Nanobody variants against cytochrome C biogenesis protein

Target, cytochrome C biogenesis protein from the FCB group: MVFGAISFMQNNIAYVSAKAAEQTTRTVQVKGSWVKDMKTFYDPNTNTFHFYMMDDQKTILPVVLAGAKPNNFEIANDVVAKGRYEDGAFQASEVLTKCPSKYQSKTGPQASTQQASSSYN

Starting nanobody (both chains numbered sequentially): EVQLVESGGGVVQPGGSLRLSCAASGFEFRYGLQAWYRQAAGIERELIASIGPAGGTRYVDSVKGRFTISRDNSENTMYLQMNSLRAEDTGLYYCARSEPFTTRFAYWGQGTLVTVSS

Co-folded model of the target and the binder:
């Protein structure tokens, strides 16, 4: 089966639901929130941080992040996990956190102006 | 303690259908990977279908389109609907579960026998 937009899809990693992430082996992004009432842990043998996230469909997805717990993880409004489902969990190479704007405004409105405009794209 | 019990196996003619059930007890049903394996005589168990904690499903090519894995979290039960059965589907069918964050299937049922013959 030939996909006519394969090279385009490689340049734009798709956002998918947690259920869809479990059904594919492709690298995808899942947007949601950290589930605070469920266990997290850091596994020093594999250098991974384990947590649960909930997508916009209210579906829980176990996530394994390479590395340590992200900064501001516990106060973030949203998280975006980039990775693929493998080995019983979503294996994330990257987790982005979106913090409340109240905290960002207290650190200065023009801090990282160039980085903010370039990273938004 | 985790226990898994399969039921629904039996003898069926080619082209027929069966529905297998796997009742579970002793842990939260929805947070690990859940799977069906089958074992034909003299062959290692093979994974044929899985359902993840978010409900996403995967199938091996030989059953895709004929078998459907599903679950009912309120009854702590997983199902395998098997349609268009073939003689090569004959075997012992196991349900299996992993703990969260792993594909290591530490929990297994005893198996239910499916025989497809005329």
């Amino acid at each position: 089966m030939v996909f006519g937009a394969i090279s385009f899809m490689q340049n734009n990693i798709a956002y998918v639901s947690a259920k869809a992430a479990e059904q594919t082996t492709r690298t995808v992004q899942v947007k949601g929130s950290w589930v605070k009432d469920m266990k997290t842990f850091y596994d020093p043998n594999t250098n991974t941080f384990h947590f649960y996230m909930m997508d916009d469909q209210k579906t829980i997805l176990p996530v394994v992040l390479a590395g340590a717990k992200p900064n501001n993880f516990e106060i973030a409004n949203d998280v975006v996990a980039k990775g693929r489902y493998e080995d019983g969990a979503f294996q994330a190479s990257e987790v982005l956190t979106k913090c409340p704007s109240k905290y960002q405004s207290k650190t200065g409105p023009q801090a990282s102006t160039q980085q903010a405009s370039s990273s938004y794209n | 303690e985790v226990q898994l019990v399969e039921s629904g196996g039996g003898v069926v003619q080619p082209g027929g259908s069966l529905r297998l059930s796997c009742a579970a007890s002793g842990f939260e049903f929805r947070y690990g990977l859940q799977a069906w394996y089958r074992q034909a005589a003299g062959i290692e168990r093979e994974l044929i279908a899985s359902i993840g904690p978010a409900g996403g499903t995967r199938y091996v090519d030989s059953v895709k389109g004929r078998f459907t894995i599903s679950r009912d979290n309120s009854e702590n039960t997983m199902y395998l609907q098997m349609n268009s059965l073939r003689a090569e589907d004959t075997g012992l069918y196991y349900c299996a579960r992993s703990e969260p964050f792993t594909t290591r299937f530490a929990y297994w049922g005893q198996g239910t026998l499916v025989t497809v013959s005329s």

All structures and binding effects described here are computed, and none has been tested by experiment.

1. In the starting binder, the first reference, F101 in CDR3 rests against target F41, H50, F51, Y52, P62, V63 and V64. What does F101A do? Prediction: The modelled interaction gets weaker, so F101 stays. The design has no reliable placement on the target, which leaves its contacts uncertain. A methyl group probably cannot fill the largely hydrophobic pocket that holds the ring.

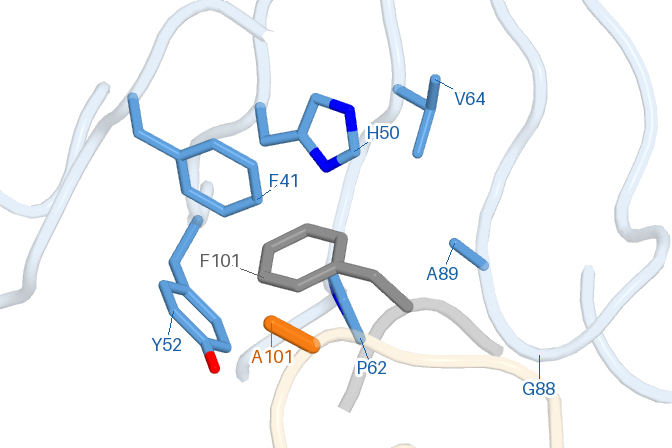
F101A laid onto the reference pose, with the old side chain in gray, the new one in orange and target residues, including F41, H50, Y52 and P62, in blue. Dashes in these pictures mark polar contacts in a single prediction; some don't hold up in repeat predictions, and the text doesn't count them.

2. Binder G56 in CDR2 makes a backbone hydrogen bond to target E22. How does G56S compare? Prediction: The modelled interaction becomes much stronger, and this design is the new reference. Serine keeps the backbone bond, adds a side-chain hydrogen bond to E22 and lies against target E22 and Q23. Elsewhere, binder A54 gains contact with target K19, while binder R58 loses its bond to the backbone of target T24. A small hydroxyl-bearing side chain seems to secure the loop to the target helix without crowding it.

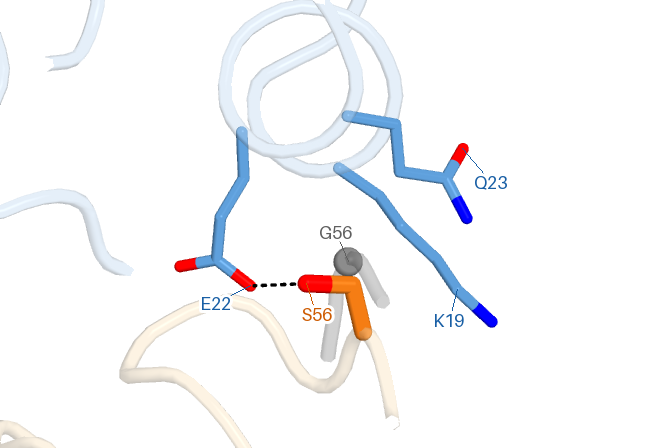
G56S beside target K19, E22 and Q23.

3. Binder Y31 in CDR1 touches target M38, Y52 and I60. What happens with Y31W? Prediction: Tryptophan weakens the modelled interaction, and Y31 is retained. The new ring touches the same three residues, and binder E28 gains a salt bridge to target K39. The contacts therefore do not explain the loss, though the larger ring may fit less comfortably.

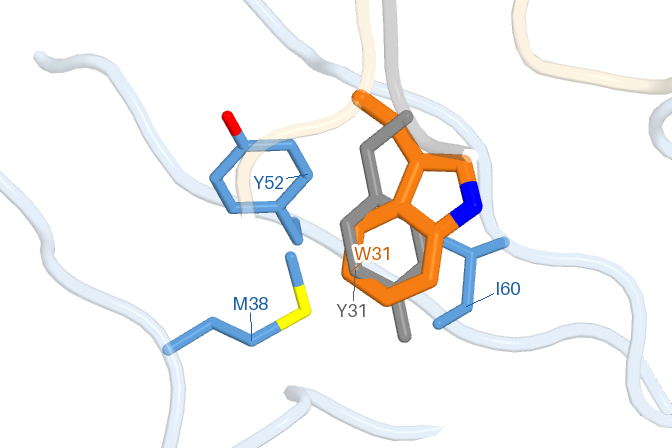
Y31W with target M38, Y52 and I60.

4. Binder A54 in CDR2 meets target A18, K19 and E22, with a backbone hydrogen bond to E22, while binder F101 occupies its pocket, which now includes target A89. What follows from A54I and F101Y together? Prediction: The modelled interaction is much weaker, and neither edit is kept. No dependable binding arrangement emerges. Isoleucine may crowd the helix, or the tyrosine hydroxyl may suit the pocket poorly, but this design cannot separate the two effects.

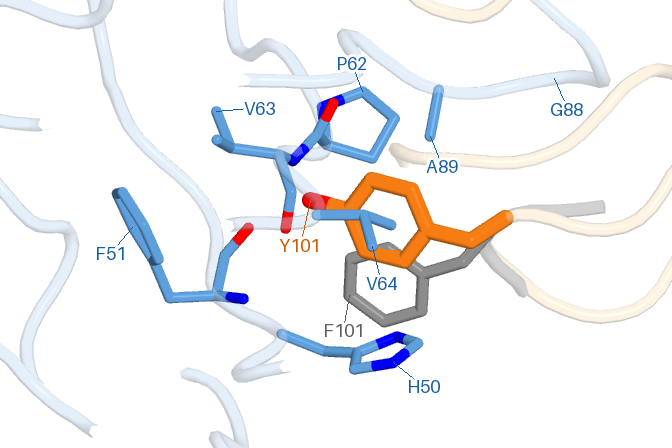
F101Y laid onto the reference pose, near target H50, F51, P62 and V64.

5. Binder S56 touches target E22 and Q23 and bonds to E22 through both backbone and side chain. What is the effect of S56N? Prediction: A much weaker modelled interaction leaves serine in place. The binder's position becomes uncertain. Asparagine can also form hydrogen bonds, but its larger amide may have the wrong reach and shape for this spot.

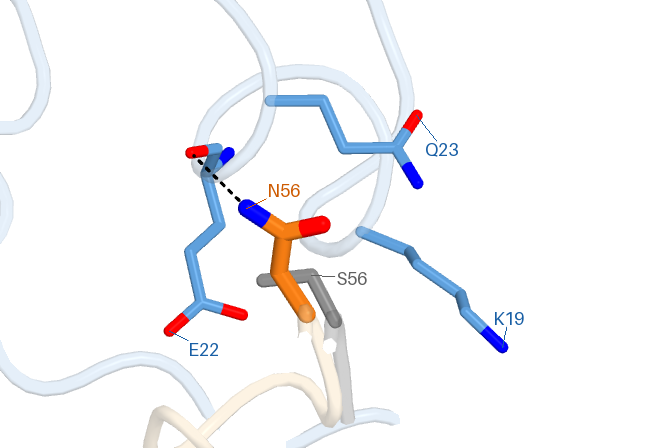
S56N next to target K19, E22 and Q23.

6. The ring of binder F101 sits among target residues that include F41, F51, P62 and V64. How does F101E fare? Prediction: The modelled interaction weakens sharply, and the reference stands. This design cannot be placed with confidence. Glutamate removes the aromatic surface, and burying its charge among mostly nonpolar groups is likely to be costly.

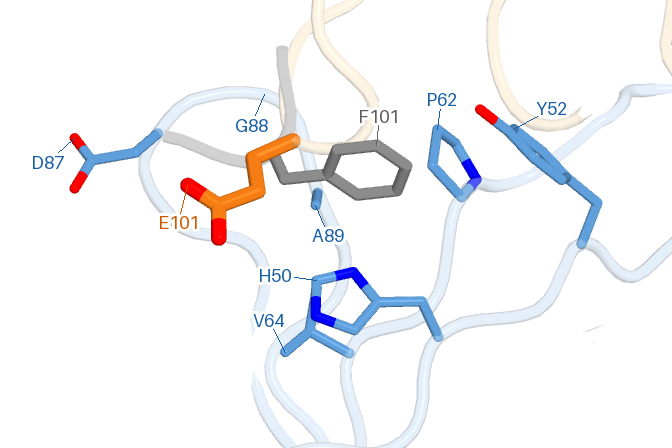
F101E with nearby target residues, including H50, Y52, P62 and V64.

7. Binder G55 in CDR2 forms a backbone hydrogen bond to target E22. What does G55S change? Prediction: The modelled interaction comes out weaker, so glycine remains. The backbone bond survives and binder P53 gains contact with E22, so the contacts offer no clear cause. The turn may favor a backbone shape that glycine adopts more easily.

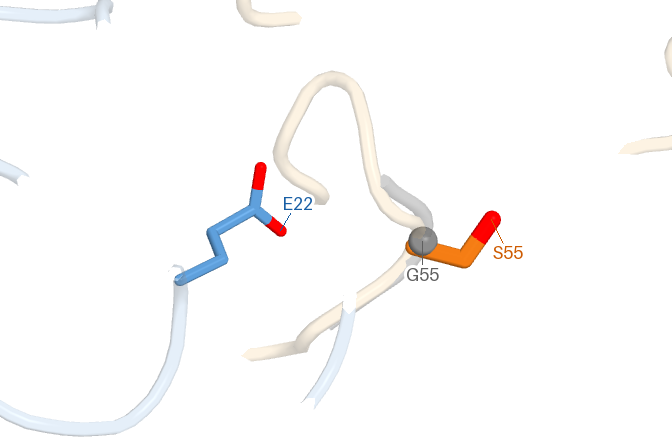
G55S alongside target E22.

8. Binder E28 in CDR1 touches target M38, and binder S56 bonds to target E22 and touches Q23. What results from pairing E28Q with S56Y? Prediction: Together they make the modelled interaction much weaker, and both are dropped. Q28 has no lasting target contact. Y56 lies against target K19, E22 and Q23 and keeps the backbone bond, but the side-chain bond is gone. Binder P53 gains contact with E22, while binder A54 loses K19. Replacing serine with a bulky ring plausibly contributes, although neither edit is isolated.

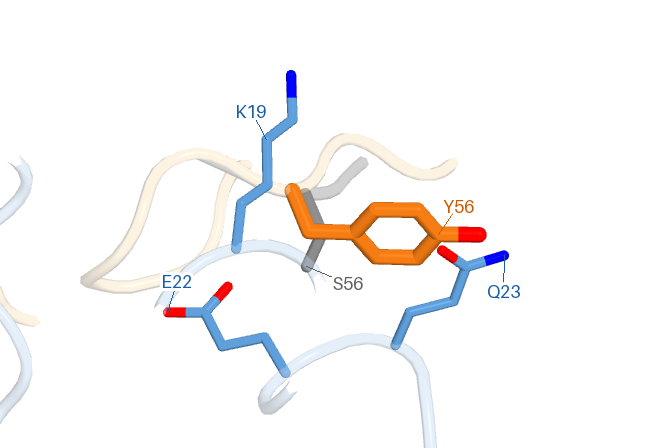
S56Y with target K19, E22 and Q23.

9. Binder A54 sits against A18, K19 and E22 of the target helix. How does the design respond to A54Q? Prediction: The modelled interaction gets far weaker, and alanine is kept. There is no trustworthy pose from which to read new contacts. The site probably suits a small nonpolar group, whereas glutamine is both longer and polar.

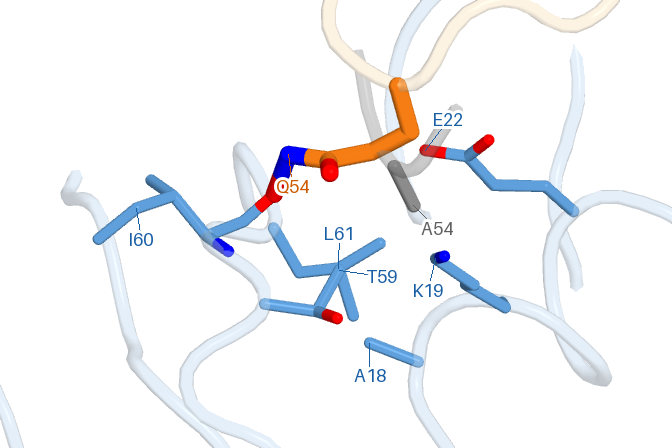
A54Q among target A18, K19, E22, T59, I60 and L61.

10. Binder Y31 spans target M38, Y52 and I60. What does Y31L do? Prediction: Leucine gives a weaker modelled interaction and is not adopted. It touches M38 and Y52 but no longer I60, and binder A54 loses contact with target K19. Hydrophobic character alone seems insufficient here, with tyrosine's length and flat shape likely to matter too.

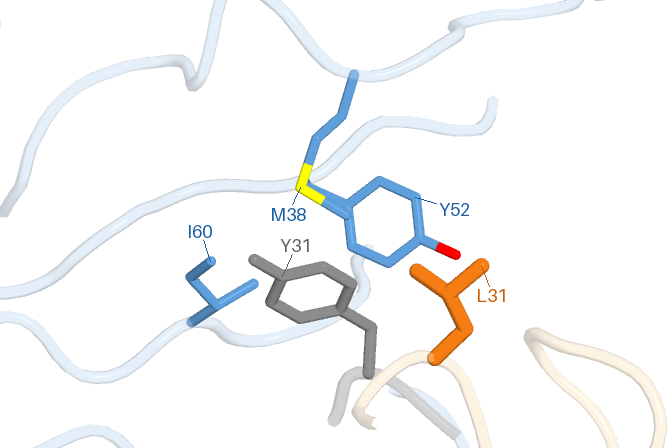
Y31L beside target M38, Y52 and I60.

11. Binder S98 in CDR3 makes no consistent contact with the target. What comes of S98A? Prediction: The modelled interaction gets stronger, and S98A joins G56S in the reference. Alanine makes no consistent contact either, so direct contacts do not account for the gain. It may help CDR3 hold a suitable shape.

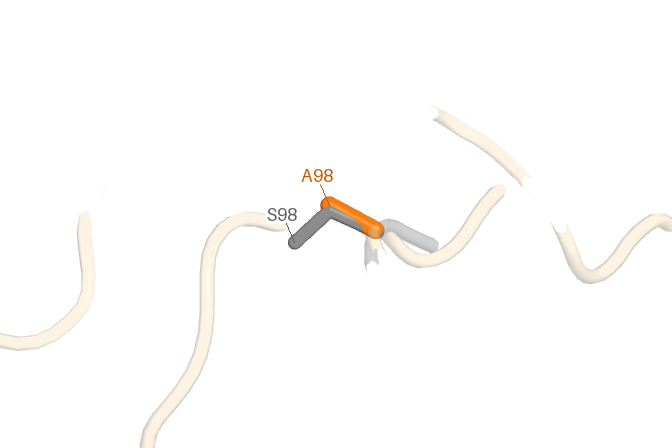
S98A, with no target residue close enough to be drawn.

12. Binder G52 in CDR2 only grazes target E22. How does G52Y compare? Prediction: The modelled interaction is about as strong as before, and the reference keeps glycine. The new tyrosine rests against target E22 and Y85. Whatever that added contact offers may be offset by the cost of accommodating the ring.

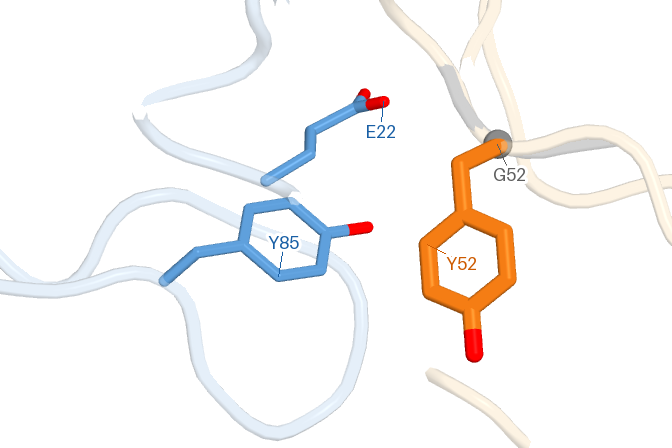
G52Y near target E22 and Y85.

13. Binder F101 contacts target F41, H50, F51, Y52, P62, V63, V64 and A89. What happens with F101M? Prediction: The modelled interaction becomes much weaker, so phenylalanine stays. Methionine still touches H50, F51, Y52, P62 and A89 but loses F41, V63 and V64. Although hydrophobic, its flexible chain apparently fills the pocket less completely than a rigid ring.

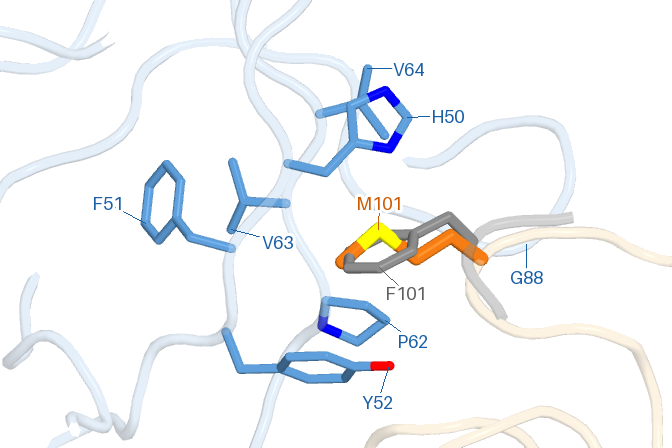
F101M among target residues including H50, F51, Y52 and P62.

14. Binder A54 touches target A18, K19 and E22, and its backbone bonds to E22. What is the effect of A54S? Prediction: Serine greatly weakens the modelled interaction and is set aside. It keeps the backbone bond and adds a side-chain hydrogen bond to E22, but contact with A18 disappears, and binder P53 loses target Y85. The extra bond probably fails to repay the cost of putting a polar group where a methyl fits snugly.

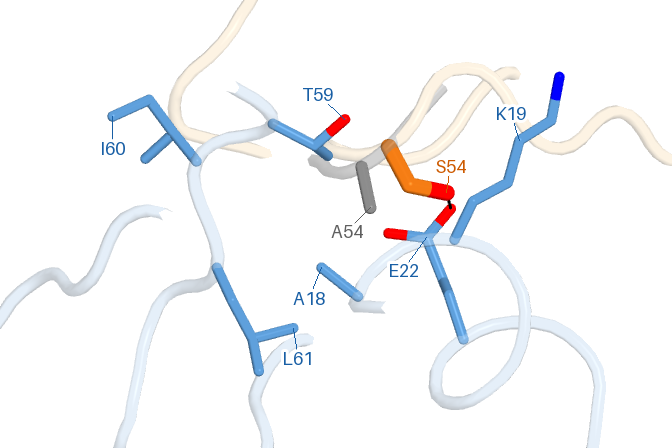
A54S with target A18, K19, E22, T59, I60 and L61.

15. Binder Q34 in CDR1 has no persistent target contact, and binder R58 in CDR2 now just brushes target E22. What do Q34S and R58K do together? Prediction: The modelled interaction strengthens, and both edits enter the reference. Neither new residue holds a contact with the target. Binder R30 gains target I60 and binder P53 gains E22, while binder A54 loses target A18 and binder S56 loses target Q23. The loops may settle a little differently, but the gain cannot be assigned to either edit.

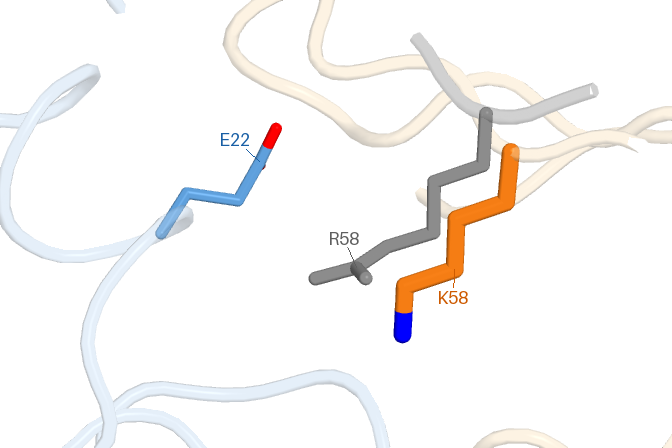
R58K shown with target E22.

16. Binder F101 still occupies the pocket around target F51, Y52 and P62. How does F101G fare? Prediction: The modelled interaction is far weaker, leaving the reference unchanged. The binder has no well-defined position on the target. Removing the side chain presumably empties the pocket and may also loosen CDR3.

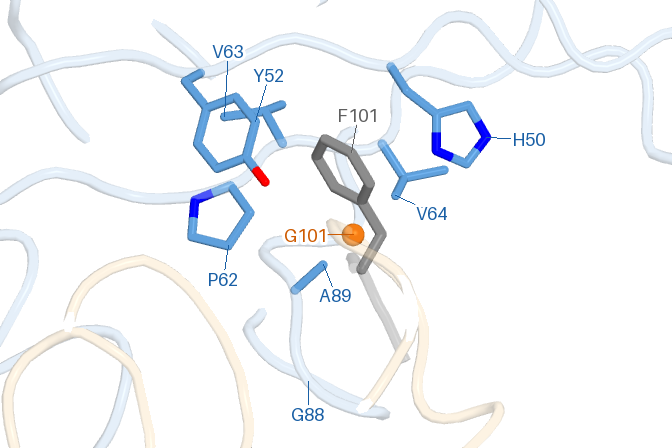
F101G near target residues including H50, Y52, P62 and V64.

17. Binder P100 in CDR3 makes only glancing contact with target Y52. What follows from P100M? Prediction: The modelled interaction weakens greatly, and proline is retained. Methionine packs against Y52, while binder R30 loses target I60. Proline restricts the backbone, so its value may lie in positioning the neighboring F101 more than in its own contacts.

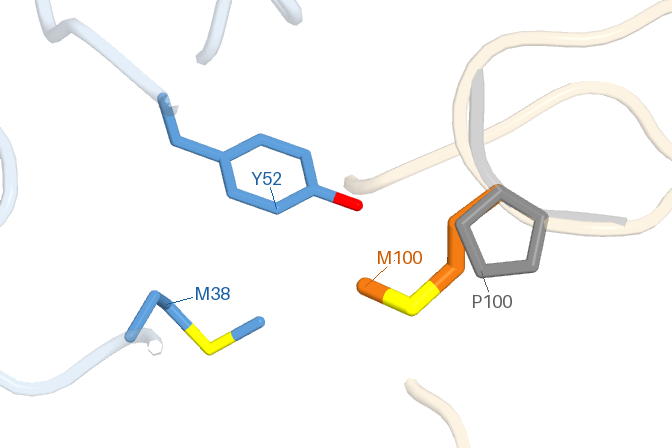
P100M beside target M38 and Y52.

18. Binder Y31 continues to touch target M38, Y52 and I60. What does Y31H change? Prediction: With histidine the modelled interaction gets weaker, so tyrosine stays. H31 keeps M38 and I60 but loses Y52, and binder R30 loses I60. The smaller, more polar ring probably covers this patch less well.

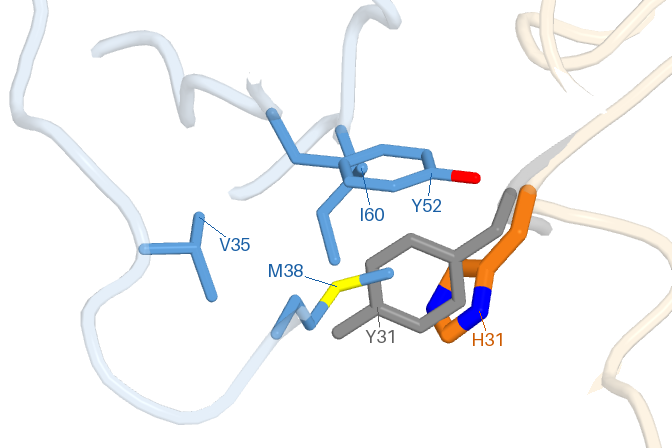
Y31H with target V35, M38, Y52 and I60.

The best design overall carries Q34S, G56S, R58K and S98A. Its modelled interaction is much stronger than that of the starting nanobody, and its interface is predicted with confidence.

Final nanobody: EVQLVESGGGVVQPGGSLRLSCAASGFEFRYGLSAWYRQAAGIERELIASIGPAGSTKYVDSVKGRFTISRDNSENTMYLQMNSLRAEDTGLYYCARAEPFTTRFAYWGQGTLVTVSS

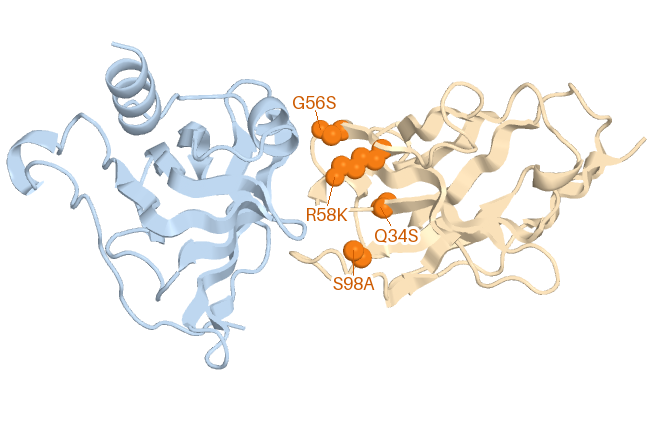
The whole final complex, with the target in pale blue, the binder in pale orange and the side chains that differ from the start as orange spheres.

Against this target, the predictions favor two aromatic anchors and a compact CDR2. Binder position 101 calls for phenylalanine in the pocket formed by target F41, H50, F51, Y52, P62, V63, V64 and A89, where alanine, glycine, glutamate and methionine all fall short. Binder position 31 prefers tyrosine to tryptophan, leucine or histidine across target M38, Y52 and I60. Along the target helix, binder A54, G55 and S56 all make backbone hydrogen bonds to target E22. The favored pattern is a methyl at 54, no side chain at 55 and a small hydrogen bond donor at 56.

The predictions also favor binder A98, P100 and the pair S34 and K58, which make little or no direct contact and may act through loop shape. They argue against removing the ring at 101, placing polar side chains at 54 or going larger than serine at 56. An added contact or hydrogen bond is not by itself a reason to expect stronger binding.